The surface of the target covered by the binder combined a loop rich in charged residues with the exposed faces of nearby helices. The target was a translation initiation factor from an Acidobacteriota bacterium, possibly only one domain of it, and the binder was a nanobody. The structures were computed, and the direction in which each mutation moved binding was likewise a computational prediction that no measurement confirmed.

Target sequence: MADTKLVWTSDPEAAKQLRNEGKLETPKDVEPSKQTVRVALDRKRRAGKTVTVAAGFQHTPSTLEQVAKTLKKKCGSGGTAKDGEIEIQGDHAEKVAAELAKLGYRVKR

Starting nanobody sequence: QVQLVESGGGLVQAGGSLRLSCAASESTLDDYAVGWFRQAPGPEREFVATIIWAIGLTYYRNSVKGRFTISRDNAKNTVYLQMNNMKPEDTAVYYCAAAERGGGYEEGDYAYWGQGTQVTVSS

Co-folded model of the target and the binder:
Amino acid sequence: MADTKLVWTSDPEAAKQLRNEGKLETPKDVEPSKQTVRVALDRKRRAGKTVTVAAGFQHTPSTLEQVAKTLKKKCGSGGTAKDGEIEIQGDHAEKVAAELAKLGYRVKR
Amino acid sequence: QVQLVESGGGLVQAGGSLRLSCAASESTLDDYAVGWFRQAPGPEREFVATIIWAIGLTYYRNSVKGRFTISRDNAKNTVYLQMNNMKPEDTAVYYCAAAERGGGYEEGDYAYWGQGTQVTVSS
């Protein structure tokens, strides 16, 4: 049996490694109250420009896109969603955390 | 606060389908989870399904997965429960409910309630 066993993780570093190994399980949606999302500013990934990163989502890509769309609308900024993370352009950590809490996520800063 | 009005209840034969509607009084439900509970004879309302309005995320009681579908119409501020392949044990008063957080599986997670609509499934 040569099948690759698929696994799931909310750790971005582990997810990247597992994806490179072909072992990453496609996550199913977990309700907001049963997952913790971390929100922080980041200045490294966009040539020193500030982005707000929300990480640790346990969602399908489709649901993650909908969360990102909601956050972009509320912040009035651009952003992207991929691999259990959402980036919002600019310094919006407080607002992103507040909006995620309203959706029911456990939020850590 | 949020007022919820259910409609669409009635009598249906086993194996049949029925669609419930829940109209909400708010101009937007973006900060709400809206869902359905049901009460057969007995003291507790049991969770059926919910939708987190802003992101469209749905979740269900296990016994109705694959048979029931919750959905929304943003323009009408209305939540629907499409009930297919209905069984006599689905007979209950169905209540629409709303929570200001991401909802939950328990009656106590929901602060706003409709009046209920009777659904009866005959064998």
């Amino acid at each position: 049996m040569a099948d690759t066993k698929l696994v799931w993780t909310s750790d971005p570093e582990a997810a990247k490694q597992l994806r490179n190994e072909g072992k990453l399980e496609t996550p199913k949606d977990v309700e907001p109250s049963k997952q913790t999302v971390r929100v922080a500013l980041d200045r490294k990934r966009r040539a020193g420009k500030t982005v707000t990163v929300a990480a640790g989502f346990q969602h399908t890509p489709s649901t993650l896109e909908q969360v990102a769309k909601t956050l972009k609308k509320k912040c009035g900024s651009g952003g992207t969603a991929k691999d259990g993370e959402i980036e919002i352009q600019g310094d919006h950590a407080e607002k992103v955390a507040a909006e995620l809490a309203k959706l029911g996520y456990r939020v850590k800063r | 606060q949020v007022q919820l009005v259910e409609s669409g209840g009635g009598l249906v034969q086993a194996g049949g389908s029925l669609r419930l509607s829940c109209a909400a009084s708010e101009s937007t439900l973006d900060d709400y989870a809206v869902g359905w509970f049901r009460q057969a004879p007995g003291p507790e309302r049991e969770f059926v399904a919910t939708i987190i309005w802003a992101i469209g995320l749905t979740y269900y009681r296990n016994s109705v997965k694959g048979r029931f579908t919750i959905s929304r119409d943003n323009a009408k501020n209305t939540v629907y429960l499409q009930m297919n392949n209905m069984k006599p044990e689905d007979t209950a008063v169905y209540y629409c409910a709303a929570a200001e957080r991401g909802g939950g599986y328990e009656e106590g997670d929901y602060a706003y309630w409709g009046q209920g609509t009777q659904v009866t499934v005959s064998s």

Residues were numbered sequentially along each chain. On the target, the loop offered D29, V30, E31, P32 and K34, while the helices offered T63, Q66, V67, T70, K74, A101, K102 and L103. In the starting model, the binder's CDR2 supplied most of the contacts: I52 lay against target P32, I55 against Q66, V67 and L103, L57 against D29 and P32, and Y59 against E31. From CDR3, binder Y105 also touched E31 and formed a hydrogen bond with it.

Design 1: positions 101 and 106

This design carried R to K at position 101 and E to R at position 106, both in CDR3. If tested, it was predicted to come out ahead of the starting sequence. Binder R101 had only grazed target K102, whereas K101 made light contact with A101, K102, L103 and G104. Position 106 had no steady contact before or after, and L57 lost its contact with P32. The wider reach of K101 may have helped, but the two mutations were not separated. Both entered the parent sequence.

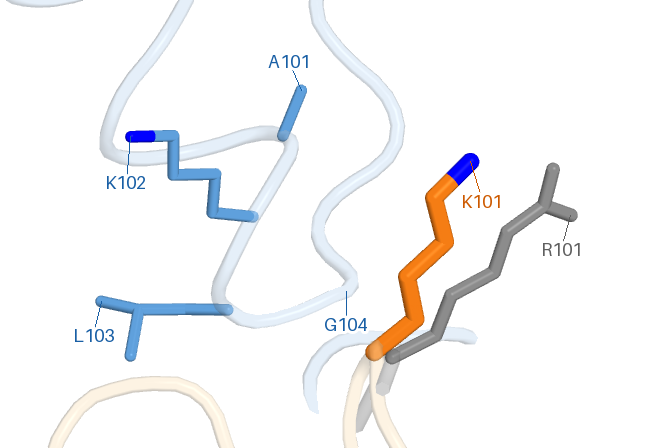
R to K at position 101, with the old side chain in gray, the new one in orange and target residues A101, K102, L103 and G104 in blue. In every panel, a dashed line is a polar contact in that particular model; a bond that most other predictions lack is treated as absent in the text.

Design 2: positions 31, 57 and 102

The mutations were D to I at position 31 in CDR1, L to W at position 57 in CDR2 and G to E at position 102 in CDR3. Under them, the interface with the target was predicted to become far weaker. In the parent sequence, D31 sat near the like-charged E99 of the target, L57 lay against D29, and G102 lightly touched L103. The new complex was modelled too uncertainly for its contacts to be read. Tryptophan is much bulkier than leucine and may have fitted poorly, but no single mutation could be blamed. The parent sequence was kept.

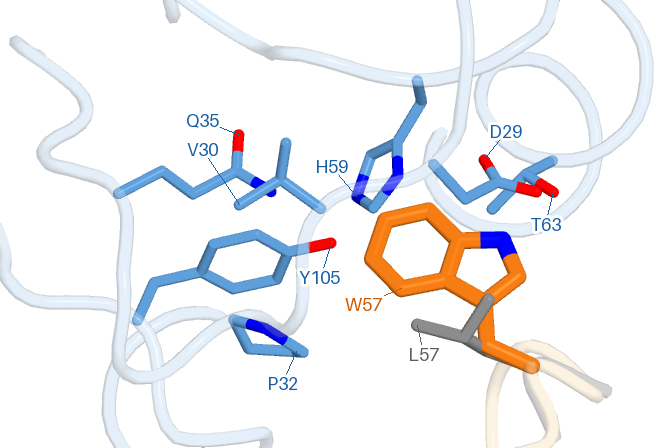
L to W at position 57, laid onto the earlier design's pose, near target residues D29, P32, H59 and T63.

Design 3: position 58

The only mutation was T to A at position 58, in CDR2. This variant was predicted to bind the target better than the parent sequence. Neither the threonine nor the alanine had a steady contact with the target, so the interface did not explain the gain. Alanine is smaller and lacks the hydroxyl group, which may have suited the loop itself. The mutation was carried forward.

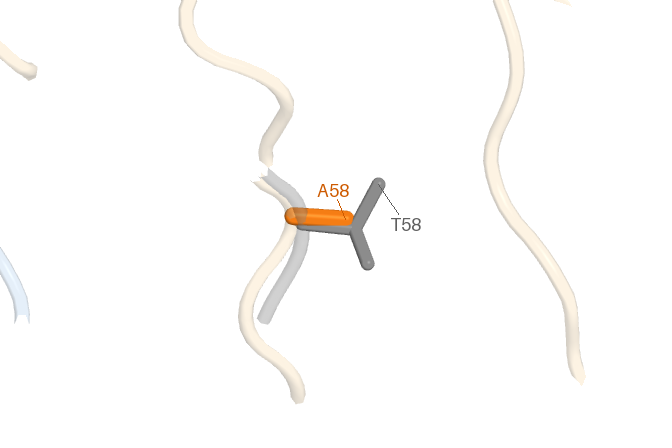
T to A at position 58, with no target residue close enough to be drawn.

Design 4: positions 31, 57 and 101

Here D to E at position 31, L to S at position 57 and K to Y at position 101 were combined. When they were modelled, the complex with the target was destabilized relative to the parent sequence. Binder E31 formed a salt bridge with target K74, and Y101 lay against K102, where K101 had made a backbone-to-backbone hydrogen bond. G102 gained a bond of that kind with K102, while the backbone of A54 lost its hydrogen bond to T70. L57 had rested on D29; S57 only brushed E31, P32 and H59. Serine's small, polar side chain probably gave up apolar contact, though the mutations were not tried apart. None was retained.

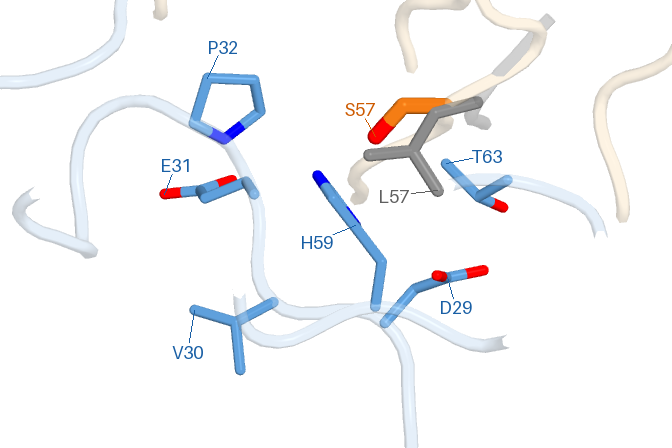
L to S at position 57, near target residues D29, E31, P32 and H59.

Design 5: positions 54, 59 and 105

This design joined A to V at position 54, Y to D at position 59 and Y to K at position 105. Binding after these mutations was predicted to be much weaker. Y59 had lain against target E31; D59 instead placed a second negative charge beside it, and repulsion between the two is a plausible part of the loss. K105 only skimmed E31, without the hydrogen bond made by Y105. V54 rested on T70, but the backbone hydrogen bond there was gone. The backbone bond to K102 passed from K101 to G102. The parent sequence stood.

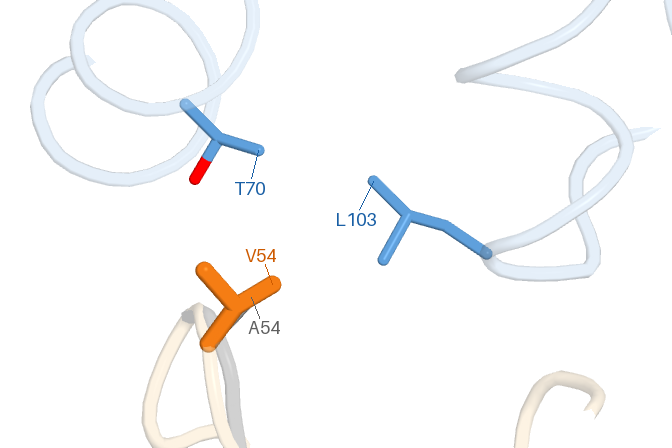
A to V at position 54, with the old binder laid onto the new pose, near target residues T70 and L103.

Design 6: positions 99 and 107

Two CDR3 mutations were made, A to S at position 99 and E to A at position 107. If tested, this design was expected to come out behind the parent sequence. Neither position had a steady target contact in either version. Elsewhere, the backbone hydrogen bonds from A54 to T70 and from K101 to K102 disappeared. Their loss was consistent with the predicted outcome, but the contacts did not show which mutation was responsible. Neither was kept.

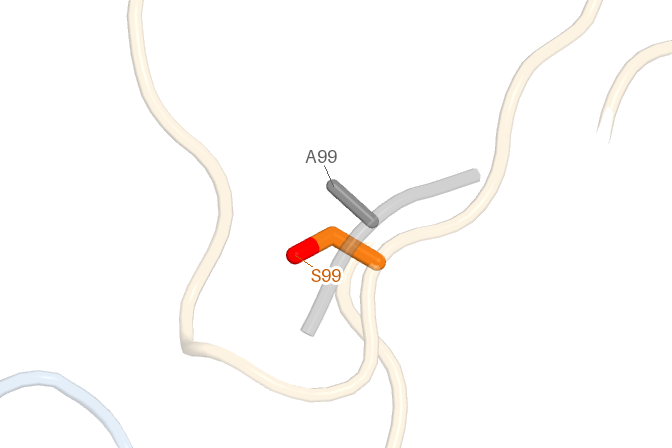
A to S at position 99, with no target residue close enough to be drawn.

Design 7: positions 57, 101 and 102

The mutations were L to N at position 57, K to M at position 101 and G to Y at position 102. With all three present, the interface with the target was predicted to become far weaker. Previously, L57 had covered D29, K101 had held K102 through its backbone, and G102 had lightly met K102, L103 and G104. The new pose was too doubtful to show what replaced these contacts. Asparagine is more polar than leucine and tyrosine far larger than glycine; either change may have disturbed the fit. The parent sequence was unchanged.

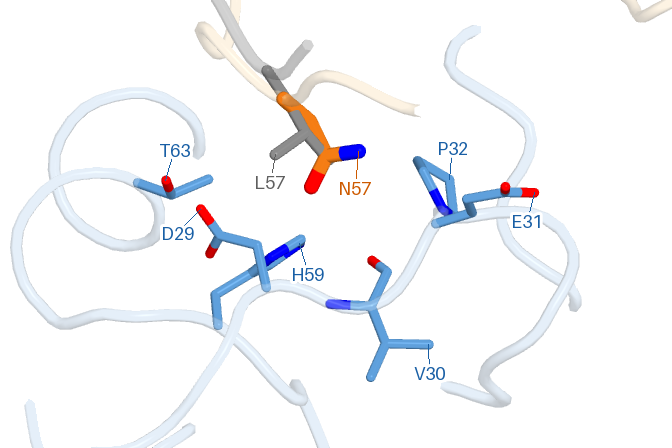
L to N at position 57, near target residues D29, P32, H59 and T63.

Design 8: positions 57, 59 and 102

L to Y at position 57, Y to H at position 59 and G to R at position 102 were introduced together. This variant was predicted to bind the target much worse. Y57 spread across D29, V30, E31 and P32, and R102 lay on L103 and G104, but H59 had only a light contact with E31. Binder R72 gained a hydrogen bond to Q66. Against this, I52 lost P32, I55 lost Q66, and K101 lost its backbone bond to K102. The bulk of arginine in place of glycine may have displaced neighbouring contacts. The parent sequence remained in place.

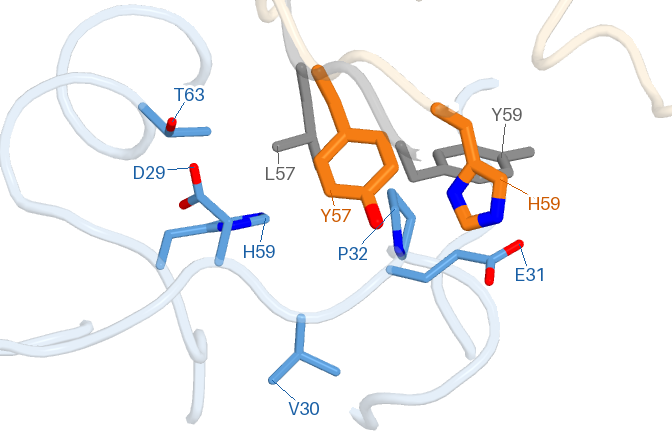
L to Y at position 57 and Y to H at position 59, near target residues D29, V30, E31 and P32.

Design 9: positions 53, 105 and 107

This design combined W to F at position 53 in CDR2 with Y to R at position 105 and E to A at position 107 in CDR3. When it was modelled, the complex with the target was stabilized relative to the parent sequence. R105 exchanged tyrosine's contacts with target E31 for a salt bridge, despite lying near the like-charged K34. Positions 53 and 107 had no steady contact. I55 regained L103 and L57 regained P32, while A54 lost its backbone bond to T70. The opposite charges of R105 and E31 offered a reasonable explanation, but the mutations were not isolated. All three were carried forward.

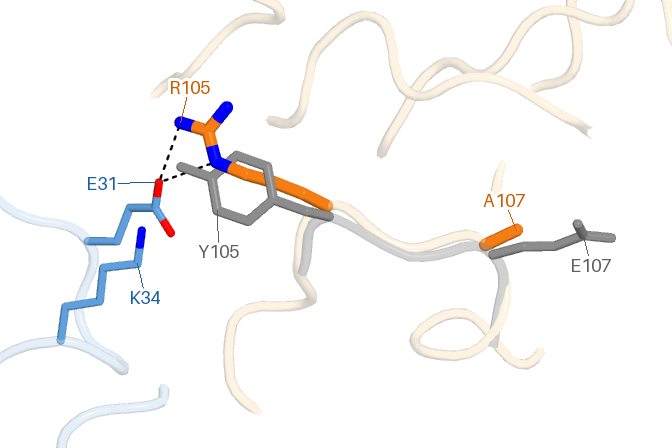
Y to R at position 105 and E to A at position 107, near target residues E31 and K34.

Design 10: position 31

D to Y at position 31, in CDR1, was the sole mutation. Binding after it was predicted to be weaker. D31 had only lightly touched target K74 and K102; Y31 lay against both and formed a hydrogen bond with K74. Those local gains did not account for the result. Contacts of I55 with L103 and of L57 with P32 were lost, and the removal of a negative charge facing two lysines may also have counted. D31 was retained.

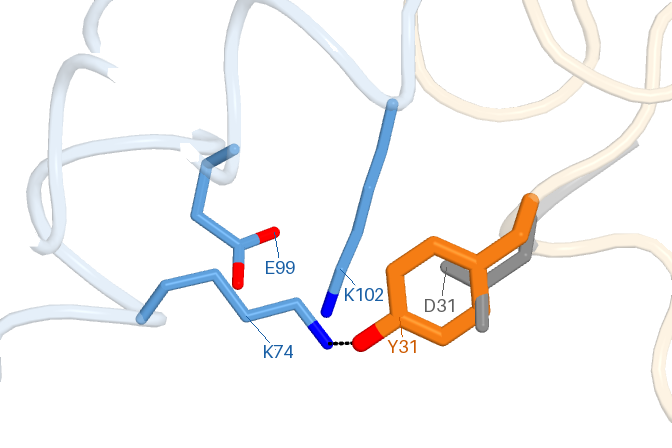
D to Y at position 31, near target residues K74, E99 and K102.

Design 11: positions 59 and 105

The mutations were Y to H at position 59 and R to L at position 105. If tested, the pair was expected to fall far behind the parent sequence. H59 still lay against target E31, but L105 had no steady contact where R105 had made a salt bridge. A54 regained its backbone bond to T70 and R72 bonded to Q66, whereas L57 lost P32 and K101 lost its backbone bond to K102. Leucine cannot pair with an acid, which probably contributed, although the mutations came together. Neither was adopted.

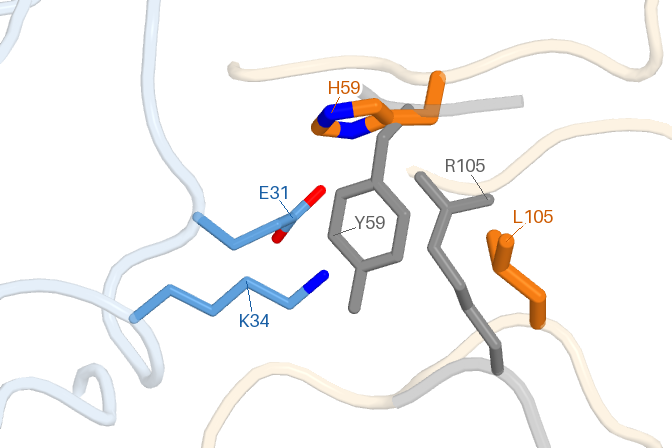
Y to H at position 59 and R to L at position 105, near target residues E31 and K34.

Design 12: position 101

K to Y at position 101 was made alone. Under it, the interface with the target was predicted to become neither stronger nor weaker. Y101 lay against K102 and L103, replacing the backbone bond that K101 had made to K102. G102 made such a bond instead, D31 formed a salt bridge with K74, and A54 bonded to T70 through its backbone. The aromatic ring may simply have compensated for what lysine had provided; the additional contacts brought no predicted gain. The parent sequence kept K101.

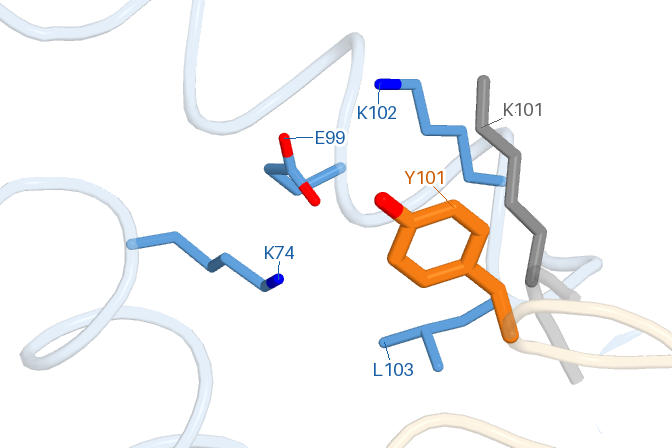
K to Y at position 101, with the old binder laid onto the new pose, near target residues K74, K102 and L103.

Design 13: positions 57 and 102

L to V at position 57 was paired with G to L at position 102. The variant was predicted to bind the target much worse. The binder's pose shifted: V57 left D29 and P32 and only grazed H59 and T63, while L102 settled against S33 and G104. New polar contacts joined D31 to K74 and R72 to Q66, but K101 lost its backbone bond to K102. Valine is shorter than leucine and may not have reached the original contacts, although the shift could equally have come from L102. Neither mutation was kept.

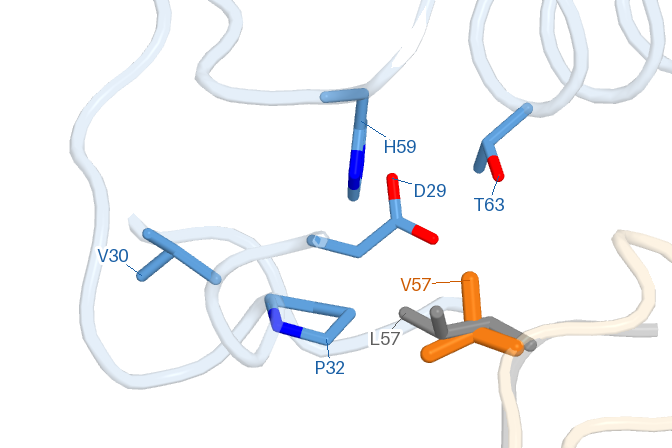
L to V at position 57, near target residues D29, P32, H59 and T63.

Design 14: positions 55 and 57

Two CDR2 mutations were combined, I to D at position 55 and L to F at position 57. When they were modelled, the complex with the target was strongly destabilized. I55 had rested on Q66, V67 and L103, and L57 on D29 and P32. The new pose was too uncertain to give reliable contacts. A charged aspartate was probably a poor substitute for isoleucine beside V67 and L103, but the effect of F57 was not separated. The parent sequence was kept.

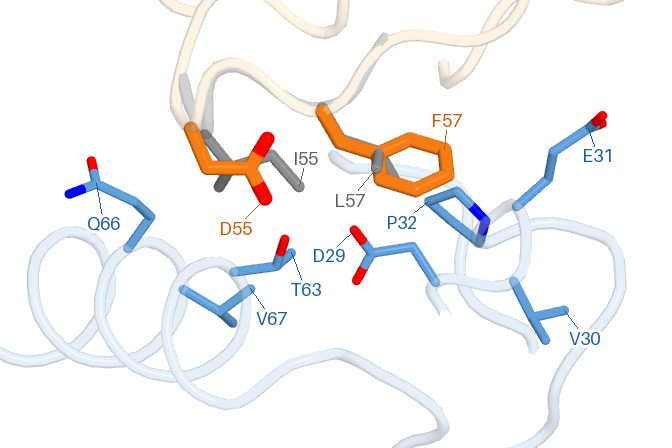
L to F at position 57 and I to D at position 55, laid onto the earlier design's pose, near target residues D29, P32, Q66 and V67.

Design 15: position 31

The single mutation was D to H at position 31. Binding after it was predicted to be weaker. H31 retained a light contact with target K74 but lost the one with K102, while L57 gained contact with T63. As with tyrosine at this position, histidine removed the negative charge near the lysines, a possible reason for the loss. D31 stayed.

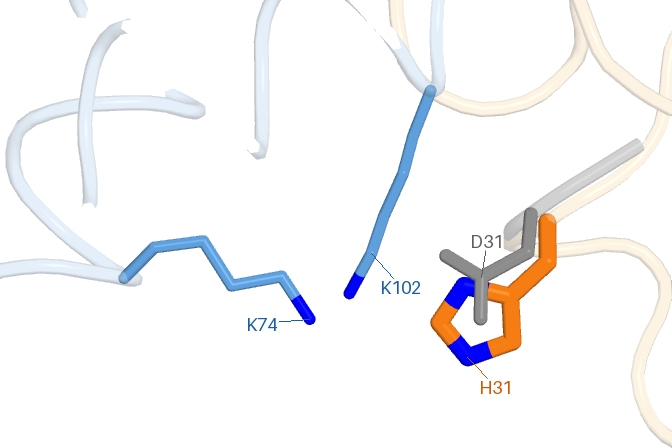
D to H at position 31, near target residues K74 and K102.

Design 16: positions 52, 55 and 105

I to L at positions 52 and 55 accompanied R to K at position 105. If tested, this design was expected to come out far behind the parent sequence. L52 still lay on P32, and K105 preserved the salt bridge with E31. L55, however, kept Q66 and V67 but lost L103; L57 lost P32, and K101 its backbone bond to K102. Leucine is as greasy as isoleucine but differently branched, so shape may have mattered here. The three mutations were not disentangled, and none was carried forward.

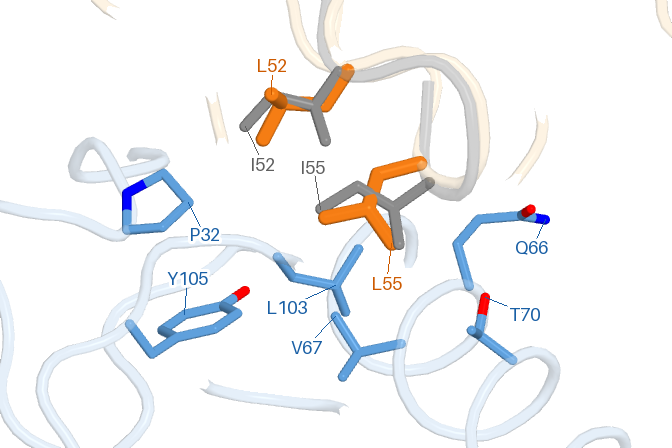
I to L at positions 52 and 55, near target residues P32, Q66, V67 and L103.

Design 17: positions 55 and 59

This design paired I to V at position 55 with Y to D at position 59. Under these mutations, the interface with the target was predicted to become far weaker. I55 had covered Q66, V67 and L103, and Y59 had lain against E31. No reliable pose showed their replacements. Valine is slightly smaller than isoleucine, and an aspartate near E31 would be expected to meet repulsion; either could have contributed. The parent sequence was retained.

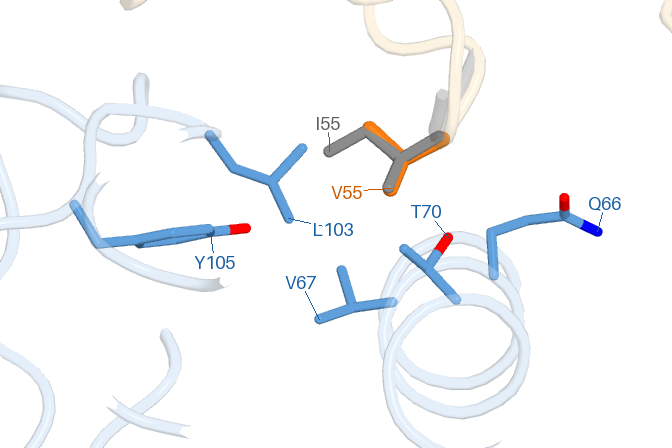
I to V at position 55, near target residues Q66, V67, T70 and L103.

The preferred sequence

The best design overall was the parent sequence established by design 9. It differed from the starting nanobody by W to F at position 53, T to A at 58, R to K at 101, Y to R at 105, E to R at 106 and E to A at 107. It was predicted to bind far better than the start, with moderate confidence in its modelled interface.

Final nanobody sequence: QVQLVESGGGLVQAGGSLRLSCAASESTLDDYAVGWFRQAPGPEREFVATIIFAIGLAYYRNSVKGRFTISRDNAKNTVYLQMNNMKPEDTAVYYCAAAEKGGGRRAGDYAYWGQGTQVTVSS

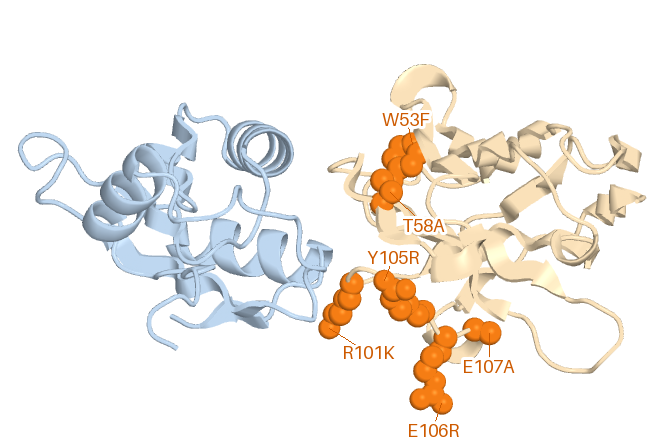
The whole final complex, with the target in pale blue, the binder in pale orange and the side chains that differ from the start as orange spheres.

What this target wants from a binder

The predictions favored an apolar CDR2 surface: I52 against target P32, I55 against Q66, V67 and L103, and L57 against D29 and P32. Every replacement tried at these positions lost, even conservative ones, but always alongside other mutations. Y59, beside E31, was likewise best left alone; aspartate and histidine appeared only in losing combinations, and aspartate carried the clearer charge objection.

At position 105, arginine suited the acidic E31, although its benefit was never isolated. Lysine there appeared only in losing combinations, once with the salt bridge intact, so a positive charge alone did not secure a good design. G102 was best kept small: glutamate, tyrosine, arginine and leucine all featured in losing groups. Position 101 was more tolerant, since lysine and tyrosine were predicted to be equivalent when exchanged alone.

The firmest lessons came from single mutations. At position 31, aspartate was favored over tyrosine and histidine near K74 and K102, and at position 58 alanine was favored over threonine without touching the target. The predictions therefore favored keeping the apolar CDR2 contacts, placing arginine opposite E31, and avoiding both extra acids beside E31 and bulk at position 102. They also showed that adding contacts did not by itself improve predicted binding.